# Swapping side chains in a minibinder against a YbjN domain

An arginine stands out on one face of this YbjN domain-containing protein from Cyanophyceae, a long, positively charged side chain beside a patch of mostly nonpolar ones. That face is the target site for a 63-residue minibinder with three helices. Every structure and binding outcome here comes from computation, and none has been measured.

Target sequence: MKKTYKCKSCGCEVVSLMKPSECQVCGGREWMMLTTTKTVNLGDEPMAIDKDLLSSFKFRSTIQNFCQTVGWNLYSIDDTIAILRFNMDSGSTQTVFIIKYDSTLEFSCPSSLKLDDIDDIPHRLSTLLLKKNAGYKFGFWSIKEIANKQIFSIIHNAEMSLIDINYFCKIVDRLIQECDEFEQAIANIMNS

Starting binder: PDAFERRLLRHALTVAAVLMAGEMTPDVREALLDEANRLYEEAQERGDQDAIAYLERFRARVN

In silico complex, binder last:
């Protein structure tokens, strides 16, 4: 028997025998199975005023509007993650992930420095980056574990309601510039 | 990556951090050279030409 599935990222509804692997509209992979009752039937958490859906719509519309206004290429976006990509004058490509956590946005620019084990990270490198963090107005280096890798990433957190286009551009520009400079410095010392 | 490659990478990143901080003191230089010499012997035993080239550049750089 066919069932109705709703994409958690964009709200697209699909009637299928099995849970779809990917949303055709937005590429999301998480689904909510709807039984016999449509989302318009109200309960303790009515779908028409669902704070998560409204927040997710505001996230998507805000980021899409900013990127369109600035002329930046929005590589992909769903209810919780936006991905931007930049070709730098150095010839590198920088990727910025914008991740929604409730009312906050985390901007993250992962560097090419990825290590398998935290013990492979020299203490002097971590100390250097901590000292650089003290001088930043935007962006801070951190070590993020992603897919069992320790990845040096420069991050900025902000309340979504407080971000306007100028602040948005300053955050993104700072992150990609610092990440590119770090990667070039490492490469120049290691390769020369 | 195997254990040698991880040690080599850790050495290179330590050198990068020291140079970017401007902290290449005589004691730090000596410690980095000692480890580089151990890595060089191992790189030769392995026939790892890329590691040999890096370690030769490092030793030339700090002299």
């Amino acid at each position: 028997m066919k069932k109705t599935y709703k994409c958690k990222s964009c709200g697209c509804e699909v009637v299928s025998l099995m849970k779809p692997s990917e949303c055709q509209v937005c590429g999301g992979r998480e689904w909510m199975m709807l039984t016999t009752t449509k989302t318009v039937n109200l309960g303790d958490e009515p779908m028409a005023i669902d704070k998560d859906l409204l927040s997710s719509f505001k996230f998507r519309s805000t980021i899409q509007n900013f990127c369109q206004t600035v002329g930046w290429n929005l590589y992909s976006i769903d209810d919780t993650i936006a991905i931007l990509r930049f070709n730098m004058d150095s010839g590198s490509t920088q990727t910025v992930f914008i991740i929604k956590y409730d009312s906050t946005l985390e901007f993250s620019c992962p560097s090419s420095l990825k290590l398998d084990d935290i013990d492979d990270i020299p203490h002097r490198l971590s100390t250097l980056l901590l000292k650089k963090n003290a001088g930043y107005k935007f962006g801070f280096w951190s070590i993020k574990e992603i897919a069992n890798k320790q990845i040096f990433s420069i991050i900025h957190n902000a309340e979504m309601s407080l971000i306007d286009i100028n602040y948005f551009c300053k955050i993104v520009d700072r992150l990609i510039q610092e990440c590119d400079e770090f990667e070039q410095a490492i490469a120049n010392i290691m390769n020369s | 990556p195997d254990a040698f490659e991880r040690r080599l990478l850790r050495h290179a990143l330590t050198v990068a951090a020291v140079l970017m901080a401007g902290e290449m003191t005589p004691d730090v230089r000596e410690a980095l050279l000692d480890e580089a010499n151990r890595l060089y012997e191992e790189a030769q035993e392995r026939g790892d030409q890329d590691a040999i080239a890096y370690l030769e550049r490092f030793r030339a750089r700090v002299n």

The arginine is target R124, which forms a salt bridge with binder E23 in the starting model. The binder's first helix lays L9, A12, L13, A16, A17, L19 and M20 across a target surface that includes L115, P122, L125, L128, I189 and M190. Binder R6 and R10 reach an acidic target loop carrying D117, D119 and D120.

## Trial 1: R6K

The binder bearing R6K is predicted to engage the target more tightly than the starting design does. In helix 1, R6 forms salt bridges with target D117 and D120, whereas lysine keeps the positive charge but only rests against D120. These contacts do not explain the gain. R6K becomes the best design so far.

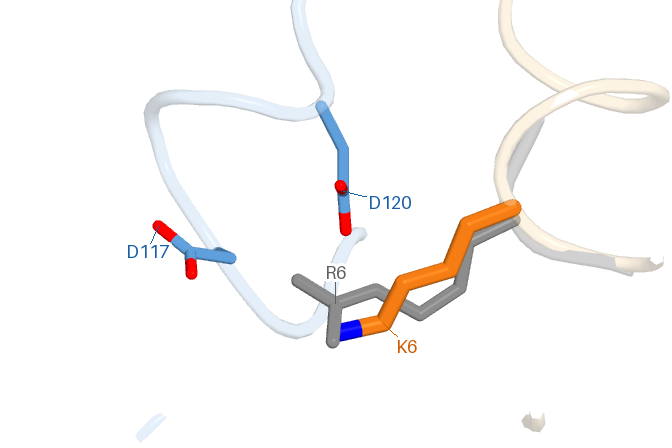
R6K beside target D117 and D120, with the old side chain gray, the new one orange and target residues blue. Throughout, dashed lines are the polar contacts of just the one model drawn; only those that persist from model to model count as bonds in the text.

## Trial 2: K6R+A12K+V18A+M20L

Carrying K6R+A12K+V18A+M20L, the binder forms a stronger predicted interaction than the best design so far. All four swaps lie in helix 1. R6 recovers both salt bridges, K12 lies against target M190 as alanine did, and A18 largely withdraws from target R124, which binder V28 now meets. L20 keeps methionine's contacts with target L128 and A185 and adds I189. No swap can be credited alone, and all four carry forward.

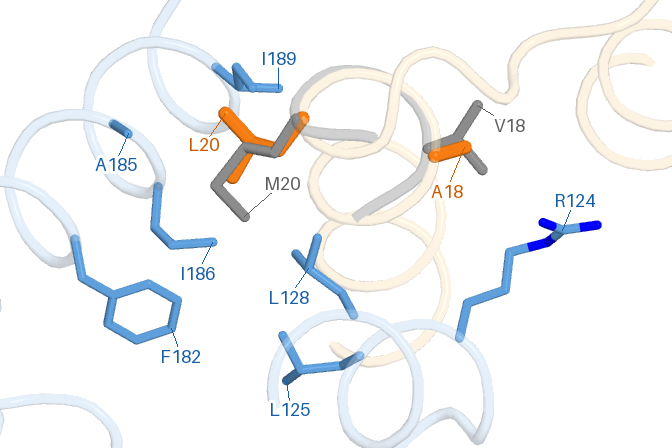
M20L and V18A with target R124, L125, L128, F182, A185, I186 and I189.

## Trial 3: L20M

The L20M variant is one to drop, as it is predicted to bind worse. Methionine retains target L128, A185 and I189 and even reaches F182 and I186, so touching more residues need not help. Leucine, branched and less flexible, may lose less freedom on settling into this nonpolar patch. This lone reversal supports keeping L20.

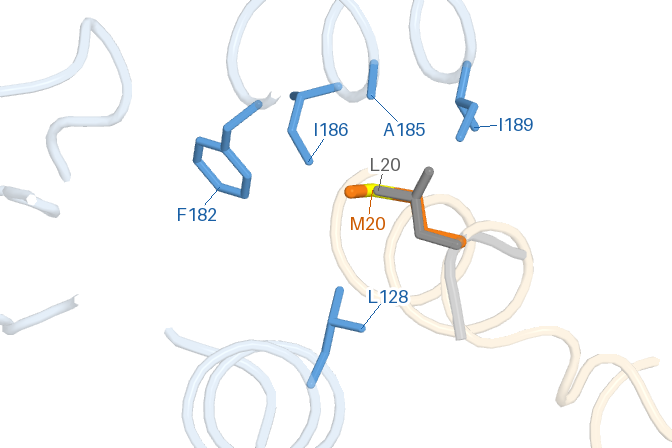
L20M among target L128, F182, A185, I186 and I189.

## Trial 4: P1K+L13W

Following P1K+L13W, predicted binding is greatly reduced. Before the swaps, the binder's terminal P1 touches target D116, and L13, midway along helix 1, nestles against target L113, L115 and P122. The variant cannot be placed reliably, so its contacts are unknown. Tryptophan may be too bulky for leucine's niche, though P1K could contribute.

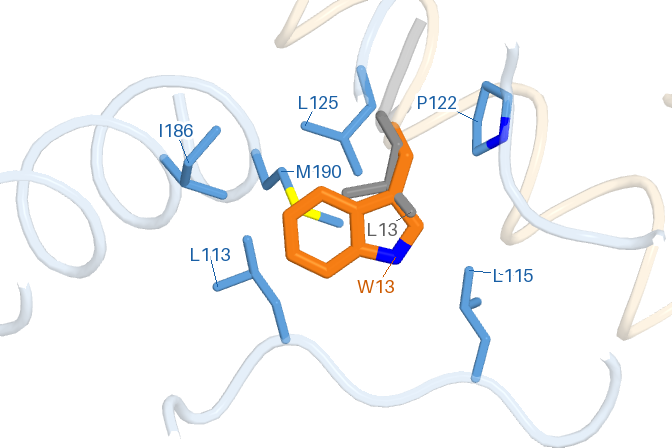
L13W with target L113, L115, P122, L125, I186 and M190.

## Trial 5: L13D

The binder receives L13D, and the computed outcome is a steep decline in binding. Leucine's fit against target L113, L115 and P122 gives way to an uncertain docking. Here position 13 alone is responsible. Aspartate is shorter and charged, and these nonpolar neighbours probably offer nothing to replace the water it would have to shed.

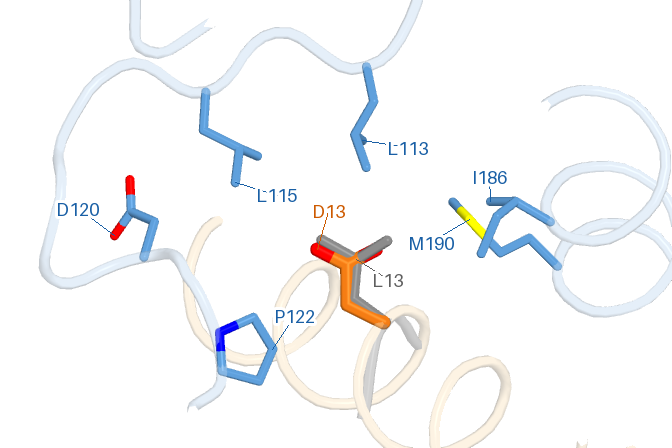
L13D laid onto the earlier design's pose, near target L113, L115, D120 and P122.

## Trial 6: R6K+R10H+T14I+L19W

The R6K+R10H+T14I+L19W mutant should bind far less avidly than the best design so far. In that design, binder R10 hydrogen-bonds to the backbone of target D119, T14 grazes P122 and R124, and L19 leans on I189. No dependable complex emerges for the mutant. R6K helped earlier, so suspicion falls on the others, perhaps histidine's shorter reach or tryptophan's bulk.

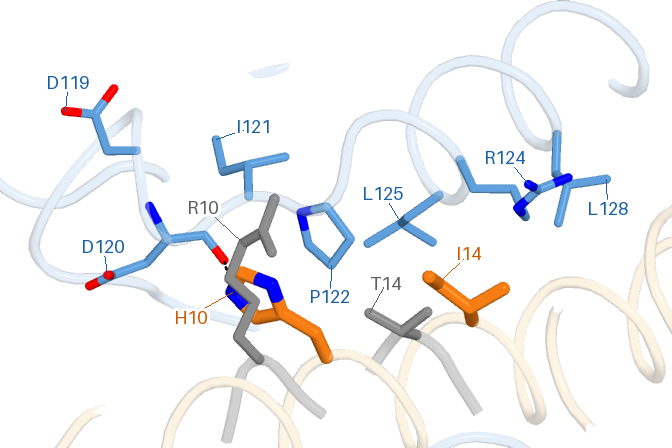
R10H and T14I with target residues including D119, D120, P122 and R124.

## Trial 7: R57E

The binder bearing R57E is modelled as engaging the target less tightly than the best design so far. From helix 3, R57 hydrogen-bonds to the backbone of S192, the target's last residue, while glutamate only brushes it. A likely reason is that arginine can donate a hydrogen bond to a backbone oxygen and charged glutamate cannot.

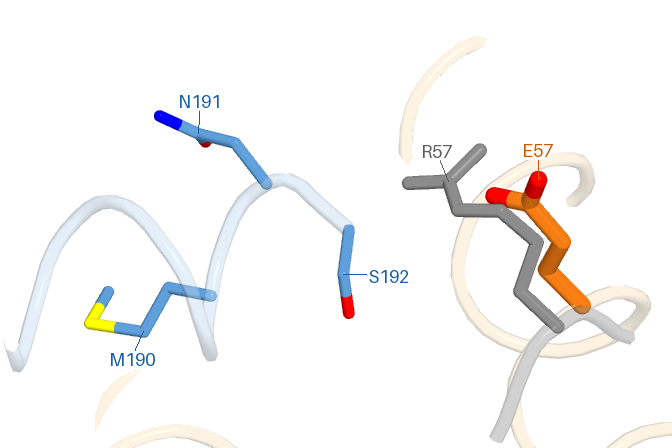
R57E beside target M190, N191 and S192.

## Trial 8: T14E+R61F

With T14E+R61F, the binder's computed interaction is weaker than that of the best design so far. E14 makes fuller contact with target P122 than threonine does, but F61, in helix 3, gives up arginine's hydrogen bonds to target S192. Elsewhere, binder E23 loses its salt bridge to K131, R10 its packing against D120, and V28 its contact with R124. These losses plausibly outweigh the gain, though the swaps cannot be separated.

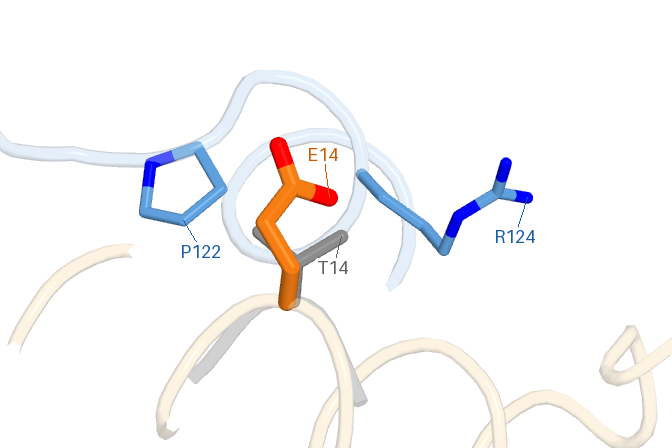
T14E beside target P122 and R124.

## Trial 9: P1N+K12L+L19Y+V28N

The P1N+K12L+L19Y+V28N variant is dropped, with far worse predicted binding. The original residues touch target D116, M190, I189 and R124, respectively, and the variant finds no convincing position on the target. Adding polar groups at binder positions 19 and 28 may spoil nonpolar packing, but any of the four swaps could be involved.

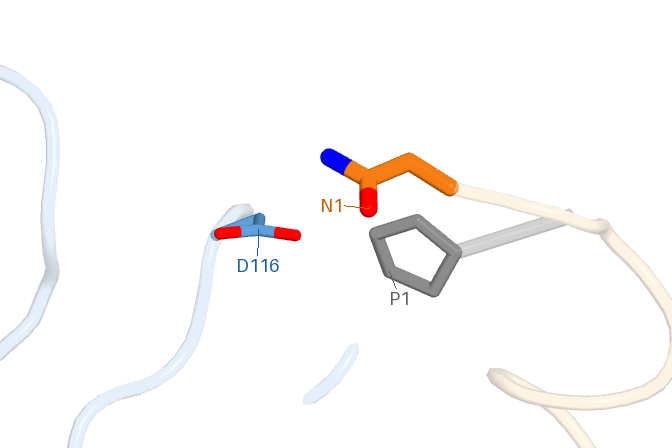
P1N overlaid on the earlier design's pose, beside target D116.

## Trial 10: A17E+L20G+E23D+R57K

After A17E+L20G+E23D+R57K, modelled binding falls sharply. The new arrangement is uncertain, but the old contacts suggest several costs. Binder A17 sits against target R124 and L125, where glutamate may not fit. Glycine removes the L20 side chain and tends to destabilize helices. The shorter D23 might struggle to reach target R124 and K131, as might K57 to reach S192.

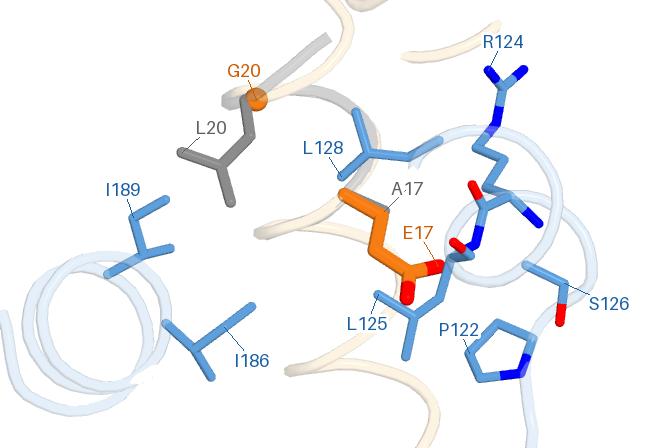
A17E and L20G laid onto the earlier design's pose, near target R124, L125, L128 and I189.

## Trial 11: L13R+L20K+A21S+R57E

The change is L13R+L20K+A21S+R57E, and the predicted result is a large decline in binding. No trustworthy interface remains to inspect. Two binder leucines that face nonpolar target residues become charged, which is probably costly, and R57E was already unfavorable alone. Binder A21 only skims target L128, so the serine's part is hard to judge.

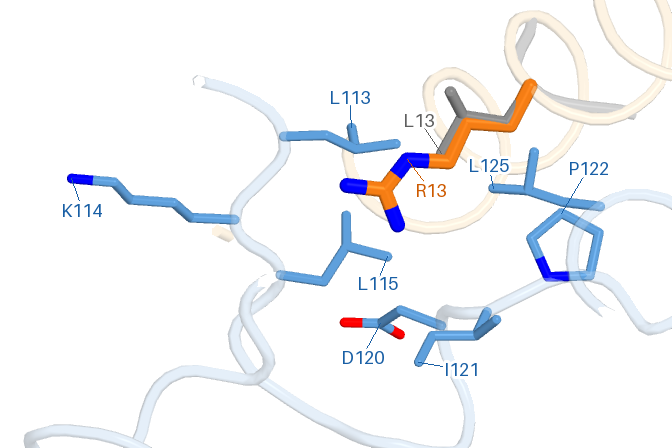
L13R superimposed on the earlier design's pose, near target L113, L115, P122 and L125.

## Trial 12: R10H+L13E+V28Y+Y54W

The R10H+L13E+V28Y+Y54W mutant is expected to bind much less avidly than the best design so far. Its placement is unresolved. Glutamate would bring a negative charge to target L113, L115 and P122, echoing L13D. The other swaps replace the binder arginine that bonds to target D119 and enlarge side chains near target R124 and M190, so the blame may be shared.

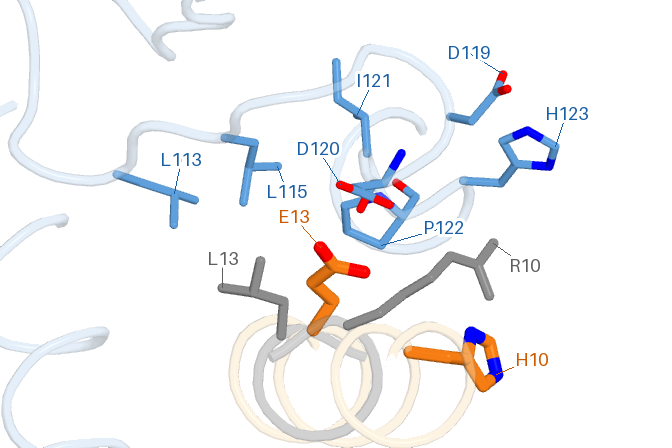
L13E and R10H with target residues including L113, L115, D119, D120 and P122.

## Trial 13: L19F+L20M+A36G+N63S

Bearing L19F+L20M+A36G+N63S, the binder is predicted to hold the target less tightly than the best design so far. F19 still meets target I189, while M20 trades I189 for F182. Positions 36 and 63 make no lasting target contact either way. Binder V15 and R57 gain contacts with target I189 and N191, while P1 and R10 lose packing against D116 and D120. L20M, unfavorable alone, may account for the decline.

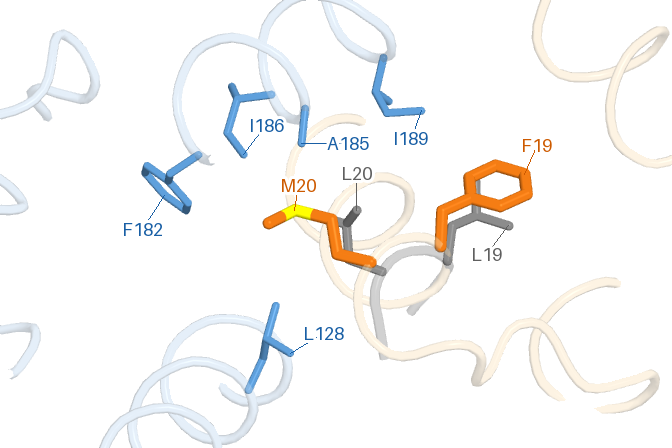
L20M and L19F with target L128, F182, A185, I186 and I189.

## Trial 14: L13R+A17S+V28E+N37E

Carrying L13R+A17S+V28E+N37E, the binder forms a far weaker predicted interaction than the best design so far. Binder L13, A17 and V28 normally offer nonpolar surfaces to the target around P122, L125 and R124, while N37 has no steady partner there. Their polar replacements yield no reliable complex. Charge at position 13 is again a likely cause, though it is not isolated here.

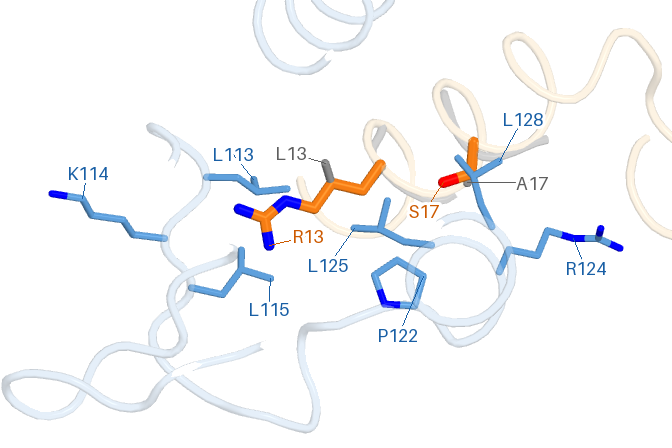
L13R and A17S laid onto the earlier design's pose, near target L115, P122, R124 and L125.

## Trial 15: H11F+A36G

The H11F+A36G variant is a keeper, predicted to bind the target better. Neither position 11 in helix 1 nor position 36 in helix 2 makes steady target contact, before or after, and binder L13 loses its contact with target L113. The contacts leave the gain unexplained, although a shift in the binder's own packing is possible. Both swaps join the best design so far.

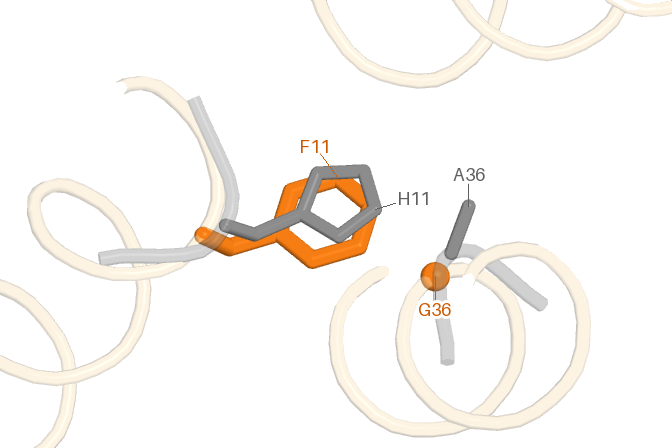
H11F and A36G on the binder, with no target residue close enough to draw.

## Trial 16: L13I+A17S+A21Q+R61W

Following L13I+A17S+A21Q+R61W, computed binding is severely reduced. Binder L13 now rests on target L115, P122 and L125, but the variant has no well-defined position. Isoleucine stays nonpolar yet branches closer to the backbone, so shape may matter. Equally, S17 and Q21 add polarity near target L125 and L128, and W61 removes the arginine that bonds to S192.

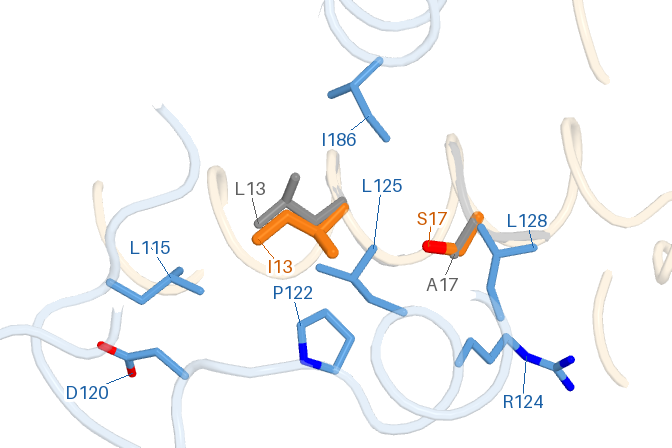
L13I and A17S overlaid on the earlier design's pose, near target L115, P122, R124 and L125.

## Trial 17: R10W+K12F+A17W+R57S

The binder takes on R10W+K12F+A17W+R57S, and the expected outcome is a major decline in binding. The swaps remove the arginines that bond to the target backbone at D119 and S192, and put rings where K12 meets target M190 and A17 meets R124 and L125. Crowding at position 17 seems likely, but without a credible complex that remains an inference.

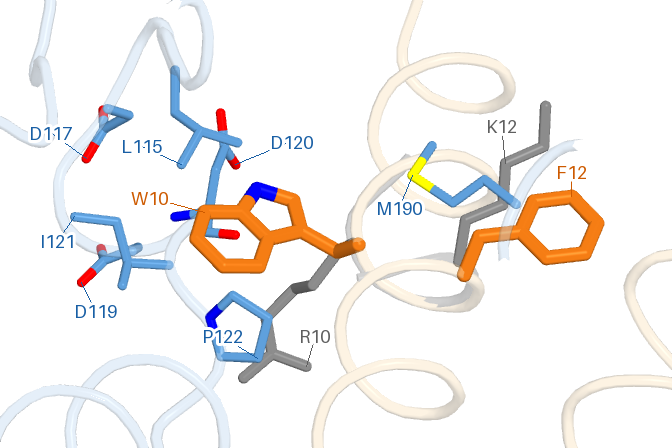
R10W and K12F laid onto the earlier design's pose, near target D119, D120, P122 and M190.

## The final design

The best design overall comes from trial 15 and differs from the start by H11F+A12K+V18A+M20L+A36G. It is predicted to bind far better than the starting design, and its interface is modelled with confidence.

Final binder: PDAFERRLLRFKLTVAAALLAGEMTPDVREALLDEGNRLYEEAQERGDQDAIAYLERFRARVN

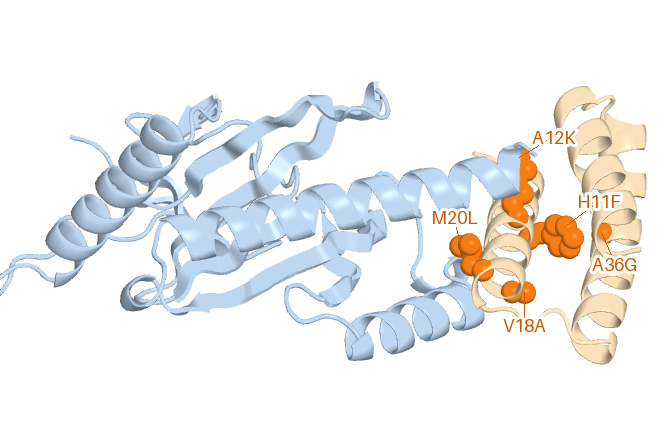
The whole final complex, with the target pale blue, the binder pale orange and side chains that differ from the start as orange spheres.

## What this target wants from a binder

The predictions favor a helix with a compact nonpolar face. Binder L13 covers target L115, P122 and L125, and binder L20 covers L128, A185, I186 and I189. Single swaps support leucine at both, strongly over aspartate at 13 and plainly over methionine at 20. Binder L9, K12, A16, A17 and L19 complete the packing.

Around that face, the favored design uses long, charged side chains. Binder R6 and R10 meet the target's acidic loop, although lysine also serves at position 6 and did better in the one direct comparison. Binder E23 pairs with target R124 and K131, with V28 resting against R124, and R57 and R61 hydrogen-bond to target S192.

The predictions argue against charge at binder position 13 and glutamate at 57. They also disfavor larger or polar residues at 17, aromatic rings at 19, and replacing R10 or R61, but those swaps only came in combination, so each warning is tentative.